The target is the alginate biosynthesis protein AlgF from Azotobacter vinelandii: AGDAALYEAVAPKGSTFVRLYNASNQEVSANVGSINLEDVSPLSSSGFEYLPAGQYSARVGSQNLPVNLSAEHYYTLVTQSGAAPLLVEEPAFKSKQKALLRVQNLSDKPLTLKTADGKTEVVKSVEPKGRGDREINPVKANLALFDGERKVADLKPISLARGEVVCLYVTGTANQLNPVWVKPPVKE

The starting design is a 65-residue minibinder: MKTEEELEALAKRIVMQYAFAGNDPKKKAEIKKRIKELKGSKEILRRQFKKYVGDSEEVKKLLRQ

Backbone model:
């Protein structure tokens, strides 16, 4: 099953889903209503937690972010050094046979995801602050980010199974991109 | 003509094209054509598919031609 199917099976009707991705250089905690996303290390993510849909003032580190969280939607709070926190929506994916590869480009460059040898385009150019989604077959692969035809970052290998969603969060600037694969925890 | 290493590289490229084709019928058709062009290399294709995407029924059907 996919990420959405897993969380929907255990969460009450009307729930919304939130996680924290920490792109800063310090450990960060967040609170949204009844949930706490504690002690998230640099360049890593919490799992998704669920809470009733609605409006909240999310606390992210020392800053607050007003959010409107829709029922049955998935959101990632993102914190970066020197920038206000962001709320990113990640549309649910419910396929039992395919996988979803998602790029969240929070850098300042348009970026294309290709196989590491540059020969197969995986996700077409994603503008700064944009999202690129690609439904794919399950696969083990080495991928890289490209600015046009120029490789700008090799990525850690991925392995996606049926129903899985993995999101590449890309932060940083042209001189130092910080791409990280973010998956929800699949166990416990 | 082609070495085993060259055939493995071509097979891997076909496997990646399959993995990232989504539901695009033009890409699916091209993949079937490329598989036929590797006639006599079906075992190399089978190994590369198993290595990177697994041995599903969809893959078995694709390789039966």
């Amino acid at each position: 099953a996919g990420d959405a199917a897993l969380y929907e099976a255990v969460a009450p009707k009307g729930s919304t889903f939130v996680r924290l991705y920490n792109a800063s250089n310090q450990e960060v905690s967040a609170n949204v209503g009844s949930i706490n996303l504690e002690d998230v290390s640099p360049l890593s993510s919490s799992g998704f937690e669920y809470l009733p849909a609605g409006q909240y003032s999310a606390r992210v580190g020392s800053q607050n972010l007003p959010v409107n969280l829709s029922a049955e939607h998935y959101y990632t709070l993102v914190t970066q050094s020197g920038a206000a926190p962001l709320l990113v929506e990640e549309p649910a994916f419910k396929s039992k046979q395919k996988a979803l590869l998602r790029v969240q480009n929070l850098s300042d460059k348009p970026l294309t995801l290709k196989t590491a040898d540059g020969k197969t385009e995986v996700v077409k150019s994603v503008e700064p602050k944009g999202r690129g989604d690609r439904e794919i077959n399950p696969v083990k692969a080495n991928l890289a980010l490209f600015d046009g035809e120029r490789k700008v970052a090799d990525l850690k290998p991925i392995s996606l199974a049926r129903g899985e969603v993995v999101c590449l969060y890309v932060t940083g600037t042209a001189n130092q991109l910080n791409p990280v694969w973010v998956k929800p925890p699949v166990k416990e | 003509m082609k070495t085993e290493e060259e055939l493995e590289a071509l097979a891997k490229r076909i496997v990646m094209q399959y993995a990232f084709a989504g539901n695009d019928p033009k890409k699916k058709a091209e993949i079937k054509k490329r598989i036929k062009e590797l006639k006599g290399s079906k075992e190399i294709l089978r190994r590369q598919f198993k290595k990177y995407v697994g041995d599903s029924e969809e893959v078995k059907k694709l390789l039966r031609q």

The site spans strands and loops of the target. V122, I136, V139, A141 and L143 offer a nonpolar surface, accompanied by polar T115, T120 and N137. The charged residues are mostly basic (K98, K119, R134 and K140), with E135 the exception.

The binder meets this site mainly through helix 1, using R13, M16, Y18, A19 and F20. Helix 2 brings K27 close, and helix 3 adds Y52 and V53. All structures and effects here are computed rather than measured, and rest on a model's assessment of the predicted interface. Each design is built on the best one so far, called the reference, and compared with it.

## Design 1: A19S/Y52M/S56D

A19S/Y52M/S56D is a large predicted regression from the reference. Beforehand, binder A19 lies against target V139 and shares a backbone hydrogen bond with N137, binder Y52 pairs its backbone with target K140, and binder S56 grazes target R162. The variant cannot be placed reliably, so its contacts offer no explanation. A polar serine may suit V139 poorly, but no substitution is isolated. None is kept.

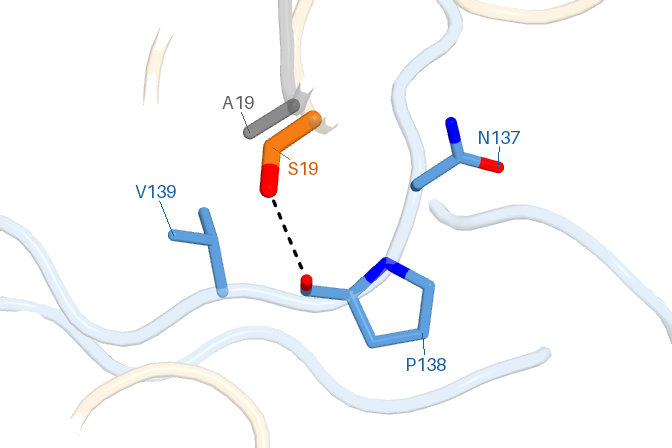
A19S beside target N137, P138 and V139, with the old side chain gray, the new one orange and target residues blue. In every panel, a dashed line is a polar contact in that particular model; the discussion ignores those that don't recur across predictions.

## Design 2: Q17Y/Y18L

For Q17Y/Y18L, predicted binding is sharply down. In the reference, binder Q17 only brushes target T120, while binder Y18 rests on target N137 and hydrogen bonds to it through the backbone. No trustworthy pose emerges afterward. Leucine may be a poor replacement for a flat ring, or tyrosine may be too bulky at position 17. The starting design stays.

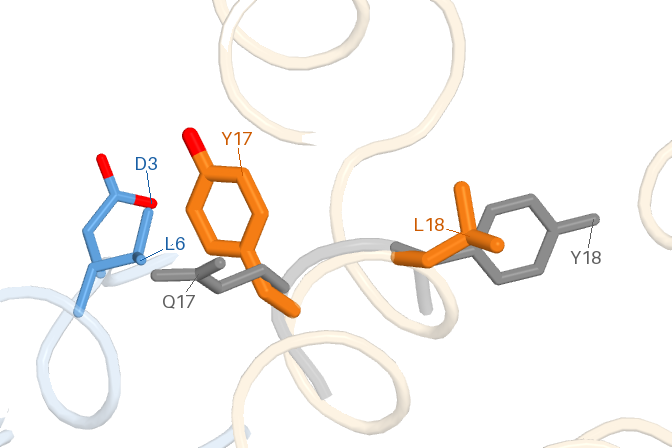
Q17Y/Y18L with target D3 and L6, the old binder laid onto the new pose.

## Design 3: R13Y/Q17T/E58L

The R13Y/Q17T/E58L variant is predicted to bind about as tightly as the reference. Binder Y13 keeps the contact with target K119 without arginine's like charge, T17 remains marginal, and L58 in helix 4 has no lasting contact. Elsewhere, binder D55 gains a salt bridge to target R162, while binder K27 leaves target R134 and binder V53 leaves target V139. Gains and losses may cancel, and the set is dropped.

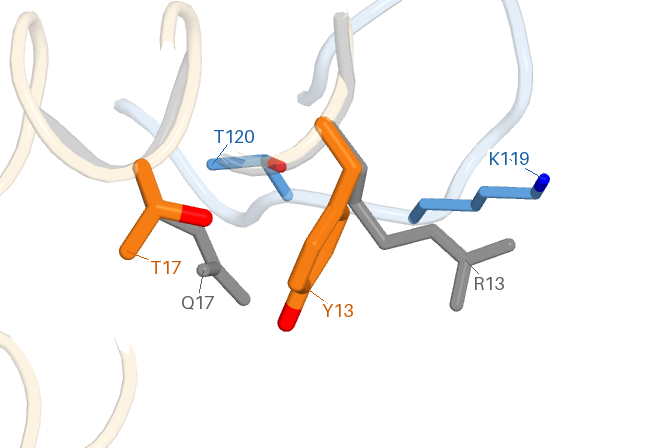
R13Y/Q17T beside target K119 and T120.

## Design 4: R13E/Y18Q/A19Y

Introduced into the reference, R13E/Y18Q/A19Y produces a large loss in predicted binding, and is discarded. The new pose is too uncertain to interpret. Glutamate ought to complement target K119, so suspicion falls on the other substitutions: binder Y18 gives up the ring that covers target N137, and the small binder A19 becomes bulky where it meets target V139.

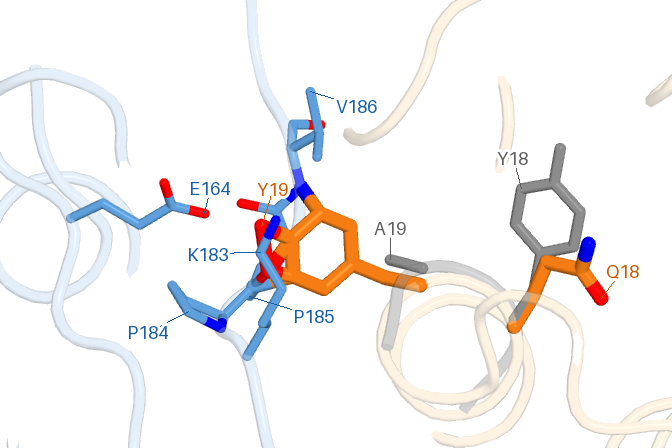
Y18Q/A19Y with target E164, K183, P184, P185 and V186, the old binder laid onto the new pose.

## Design 5: E5A/R13V/K27E

Against the target, E5A/R13V/K27E is predicted to perform better than the reference. On binder helix 2, K27E turns a like-charge approach to target R134 into a salt bridge. Binder V13 still touches target K119 but brings no positive charge, and position 5 stays out of contact. Binder F20 loses its contact with target T115.

A better charge match to this basic site is the likely reason, though the credit cannot be divided, and removing the charge at position 13 brings no net gain in design 3. All three substitutions carry forward.

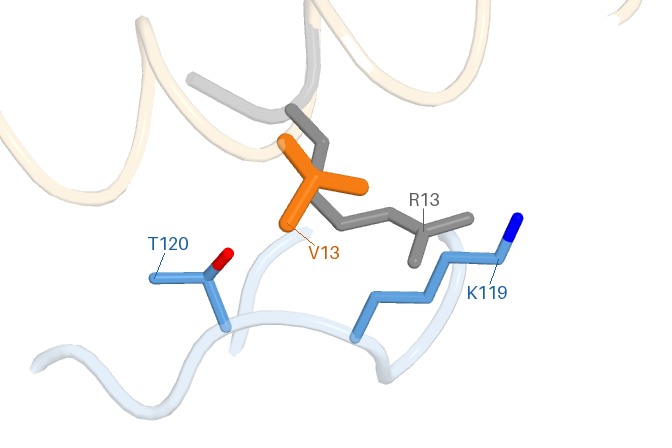
R13V beside target K119 and T120.

## Design 6: Q17R/Y18W/R47A

Carrying Q17R/Y18W/R47A, the binder is essentially unchanged in predicted binding. Binder W18 preserves both the packing and the backbone hydrogen bond with target N137, suggesting that another aromatic ring serves here. Binder R17 only skims target T120, and position 47 is off the interface. The salt bridge from binder E27 and the packing of V53 disappear without evident cost, so neither looks indispensable. The reference stands.

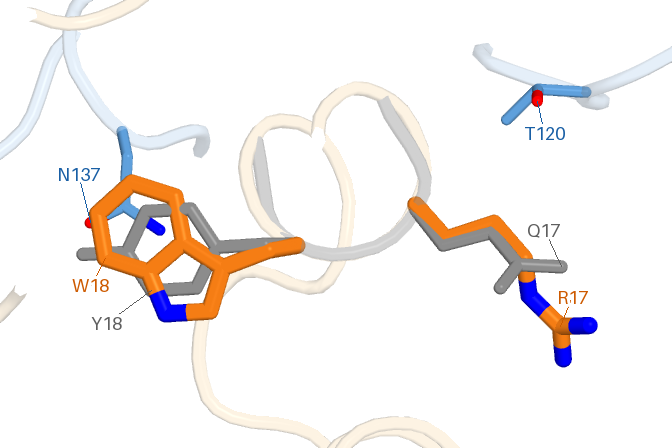
Q17R/Y18W beside target T120 and N137.

## Design 7: D24N/I31V

D24N/I31V is a predicted improvement on the reference. Binder position 24 lies in the loop after helix 1 and position 31 in helix 2, and neither holds a target contact before or after. The contacts do not explain the gain, although an effect on how the binder's helices settle is possible. Both substitutions carry forward.

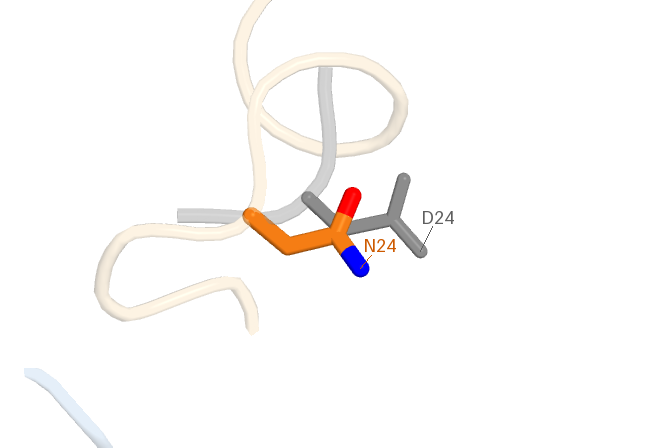
D24N, with no target residue near enough to draw.

## Design 8: M16F/E43K

For M16F/E43K, predicted binding is flat. Binder M16 lies against target T115 and T120, and the larger F16 extends this to target V139 and A141. Meanwhile binder F20 gives up target V139 and L143 and picks up T120, so the two rings appear to redistribute the same surface. Binder K43 in helix 3 makes no lasting contact. Neither substitution is kept.

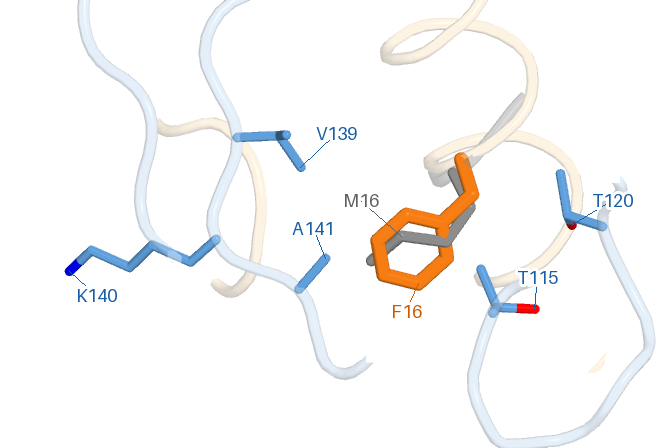
M16F among target T115, T120, V139, K140 and A141.

## Design 9: M16F/F20Q/E58T

The M16F/F20Q/E58T variant is predicted to bind far less tightly than the reference, and is dropped. In the reference, binder F20 nestles against target V122, I136, V139 and L143, and binder E58 forms a salt bridge with target K98. The variant has no dependable pose. Since M16F is tolerated in design 8 and E58L in design 3, the likeliest cause is a polar glutamine replacing the ring on the nonpolar patch.

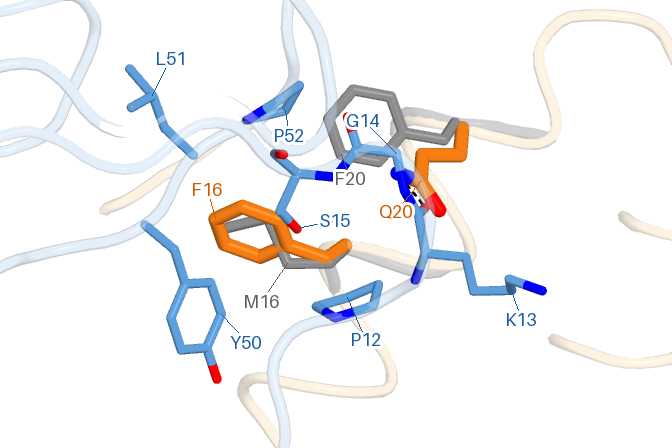
M16F/F20Q with target P12 to S15 and Y50 to P52, the old binder laid onto the new pose.

## Design 10: V13A/M16E/N23D

V13A/M16E/N23D produces a large loss in modelled binding. The shorter binder A13 no longer reaches target K119. Binder E16 trades packing on target T115 and T120 for a position near the like charge of target D117, and binder F20 loses target V139 and L143.

In the loop, binder D23 gains a salt bridge to target K98 but faces the negative charge of target E135, to which asparagine hydrogen bonds. Even on a mostly basic site, an added acid apparently has to suit its immediate neighbors. The reference stays.

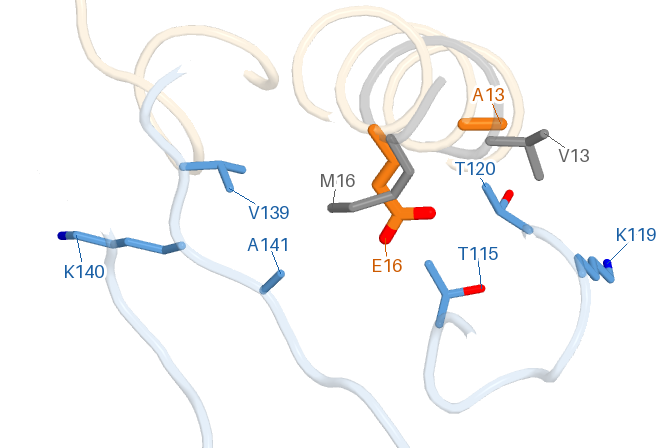
V13A/M16E with target T115, K119, T120, V139, K140 and A141.

## Design 11: K2L/N24D/I35V

K2L/N24D/I35V is predicted to perform on par with the reference, and is not adopted. None of these binder positions engages the target, though binder V13 loses target K119 and binder M16 loses target T120. Restoring D24 at no apparent cost hints that I31V matters more in design 7, but the accompanying substitutions leave that open.

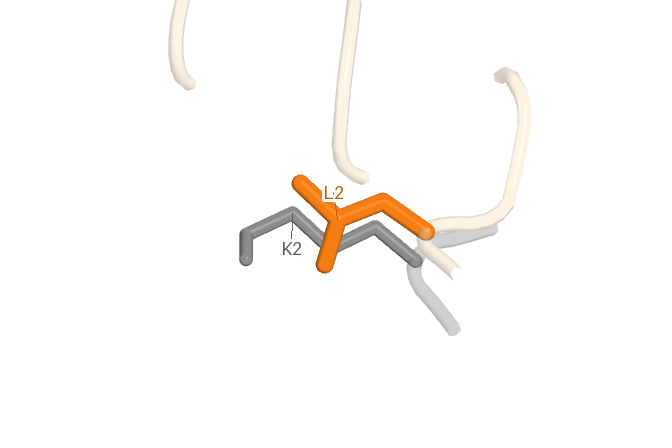
K2L, with no target residue near enough to draw.

## Design 12: E4R/V15A/K28L

Carrying E4R/V15A/K28L, the binder is slightly improved in predicted binding. These positions in helices 1 and 2 make no lasting target contact in either form, yet other residues gain some. Binder M16 reaches target V139, binder G22 makes a backbone hydrogen bond to target N137, and binder N23 hydrogen bonds to target K98. The substitutions may let helix 1 and the following loop seat a little better. All three carry forward.

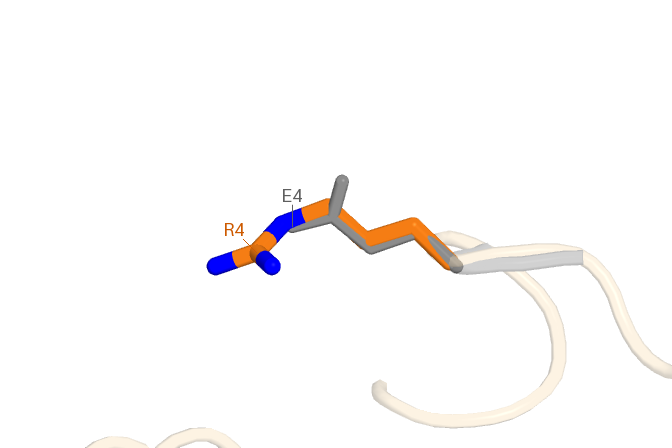
E4R, with no target residue near enough to draw.

## Design 13: M16L/Q17N/N23Y

M16L/Q17N/N23Y is a large predicted regression, and is discarded. Binder L16 only grazes the surface that methionine rests on. Binder Y23 lies against target K98 and E135 but loses asparagine's hydrogen bonds to both, and binder V13, F20 and G22 also shed contacts. A new hydrogen bond from binder N17 to target T120 evidently does not compensate. Leucine may lack the reach of methionine or phenylalanine, and tyrosine may fit poorly where a compact amide both donates and accepts.

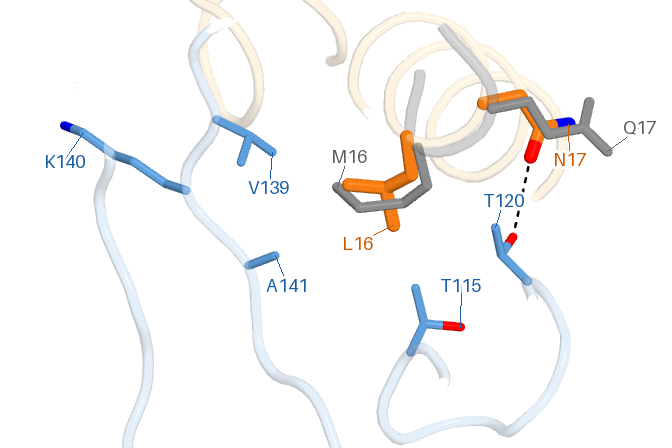
M16L/Q17N with target T115, T120, V139, K140 and A141.

## Design 14: Q17I/K26E

For Q17I/K26E, predicted binding is level with the reference. Binder I17 brushes target T120 much as glutamine, threonine and arginine do, and binder E26 in helix 2 finds no partner. Binder N23 loses its packing on target K98 and its hydrogen bond to E135, but keeps the hydrogen bond to K98, which may suffice. Neither substitution is kept.

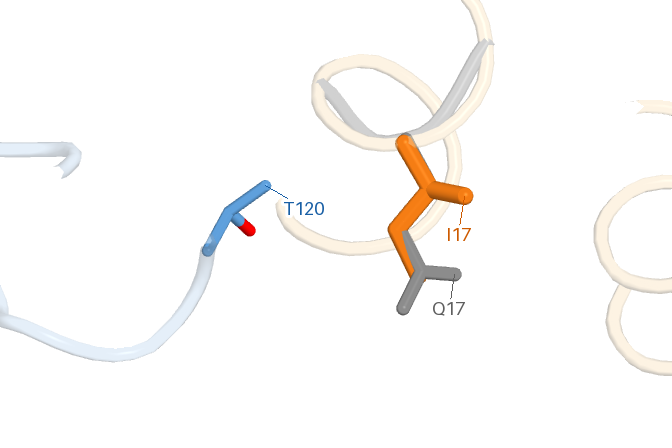
Q17I beside target T120.

## Design 15: V31I/D55E/K61E

The V31I/D55E/K61E variant is predicted to bind less tightly than the reference, and is dropped. These binder positions, in helix 2, the loop after helix 3 and helix 4, have no persistent target contact before or after, so contacts leave the loss unexplained. Together with designs 7 and 11, the result fits a preference for valine at position 31, although that position never changes alone.

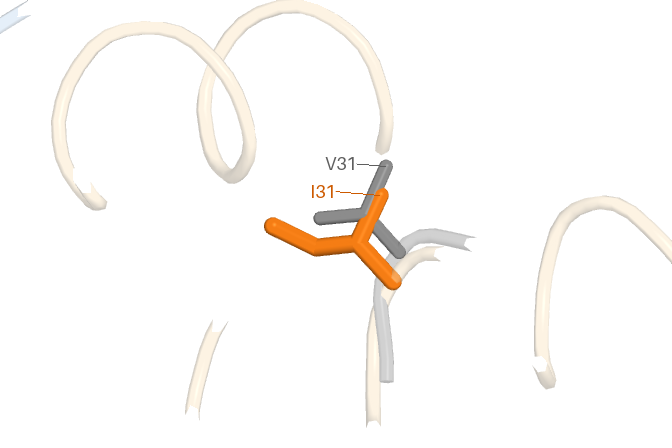
V31I, with no target residue near enough to draw.

## Design 16: E27Q/K51Y/Y52Q

Introduced into the reference, E27Q/K51Y/Y52Q produces a large loss in predicted binding. Binder Q27 holds target R134 by a hydrogen bond in place of the salt bridge. On helix 3, position 51 still just touches target K140, and position 52 keeps its backbone pairing with it. Binder V13 and M16 lose target K119 and T120, respectively.

The same contacts vanish harmlessly in designs 6 and 11, so they hardly explain so large a drop. The losses may add up, or the ring of binder Y52 may support the fold. The reference stands.

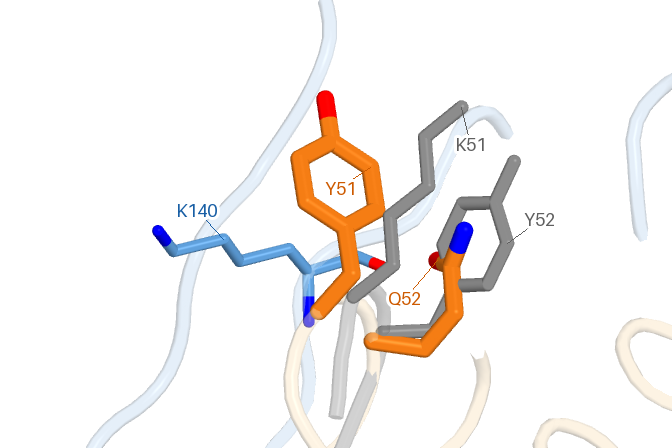
K51Y/Y52Q beside target K140.

## Design 17: G22S/Y52D

G22S/Y52D is predicted to perform worse than the reference. Binder S22 touches target E135 and I136 but lacks glycine's backbone hydrogen bond to target N137. Binder N23 lets go of target K98, and binder M16 of target T120, while binder D52 retains the backbone bond to target K140. Serine may reshape a loop that suits glycine, or removing the tyrosine may be the cost. Neither substitution is kept.

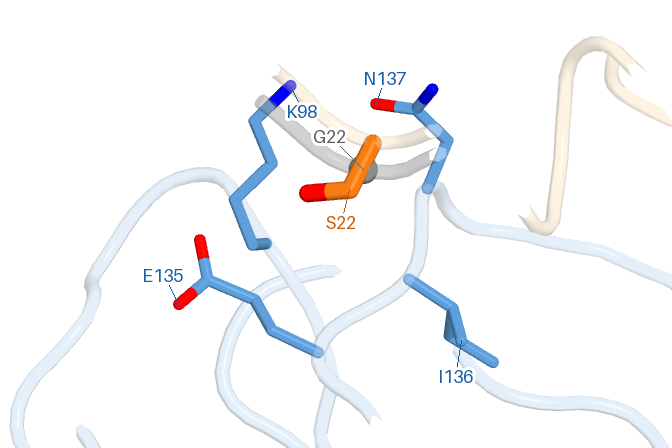
G22S with target K98, E135, I136 and N137.

## The resulting binder

The best design overall is design 12: MKTRAELEALAKVIAMQYAFAGNNPKELAEVKKRIKELKGSKEILRRQFKKYVGDSEEVKKLLRQ

It carries E4R/E5A/R13V/V15A/D24N/K27E/K28L/I31V. Its predicted binding is far better than that of the starting design, and its interface is modelled with confidence.

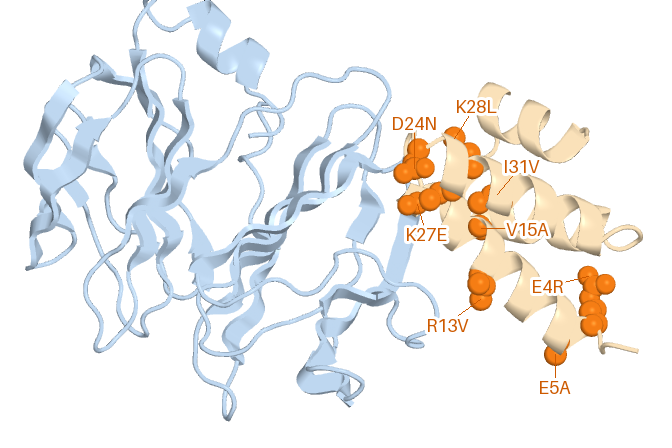
The whole final complex, with the target pale blue, the binder pale orange and side chains that differ from the start as orange spheres.

## What the target wants

The predictions favor a nonpolar center on binder helix 1. F20 covers target V122, I136, V139 and L143, supported by methionine or phenylalanine at binder position 16. An aromatic residue at 18 and a small alanine at 19 accompany the backbone hydrogen bonds to target N137. Binder position 17 is permissive, accepting glutamine, threonine, arginine or isoleucine.

Around that center, the predictions favor locally matched chemistry: uncharged binder V13 beside target K119, acidic binder E27 opposite target R134, and the binder's G22 and N23 hydrogen bonding to target N137, K98 and E135. Binder V53 and E58 add contacts with target V139 and K98 that appear more expendable. Binder Y52 is worth keeping even though it bonds to target K140 through its backbone, because every design replacing it fares worse. Positions away from the interface, particularly binder V31, also seem to contribute.

The predictions disfavor designs with polar residues at binder positions 16 or 20, leucine at 16, a nonaromatic residue at 18, serine or tyrosine at 19, serine at 22, and aspartate or tyrosine at 23. Each of these preferences is inferred from substitutions made in combination.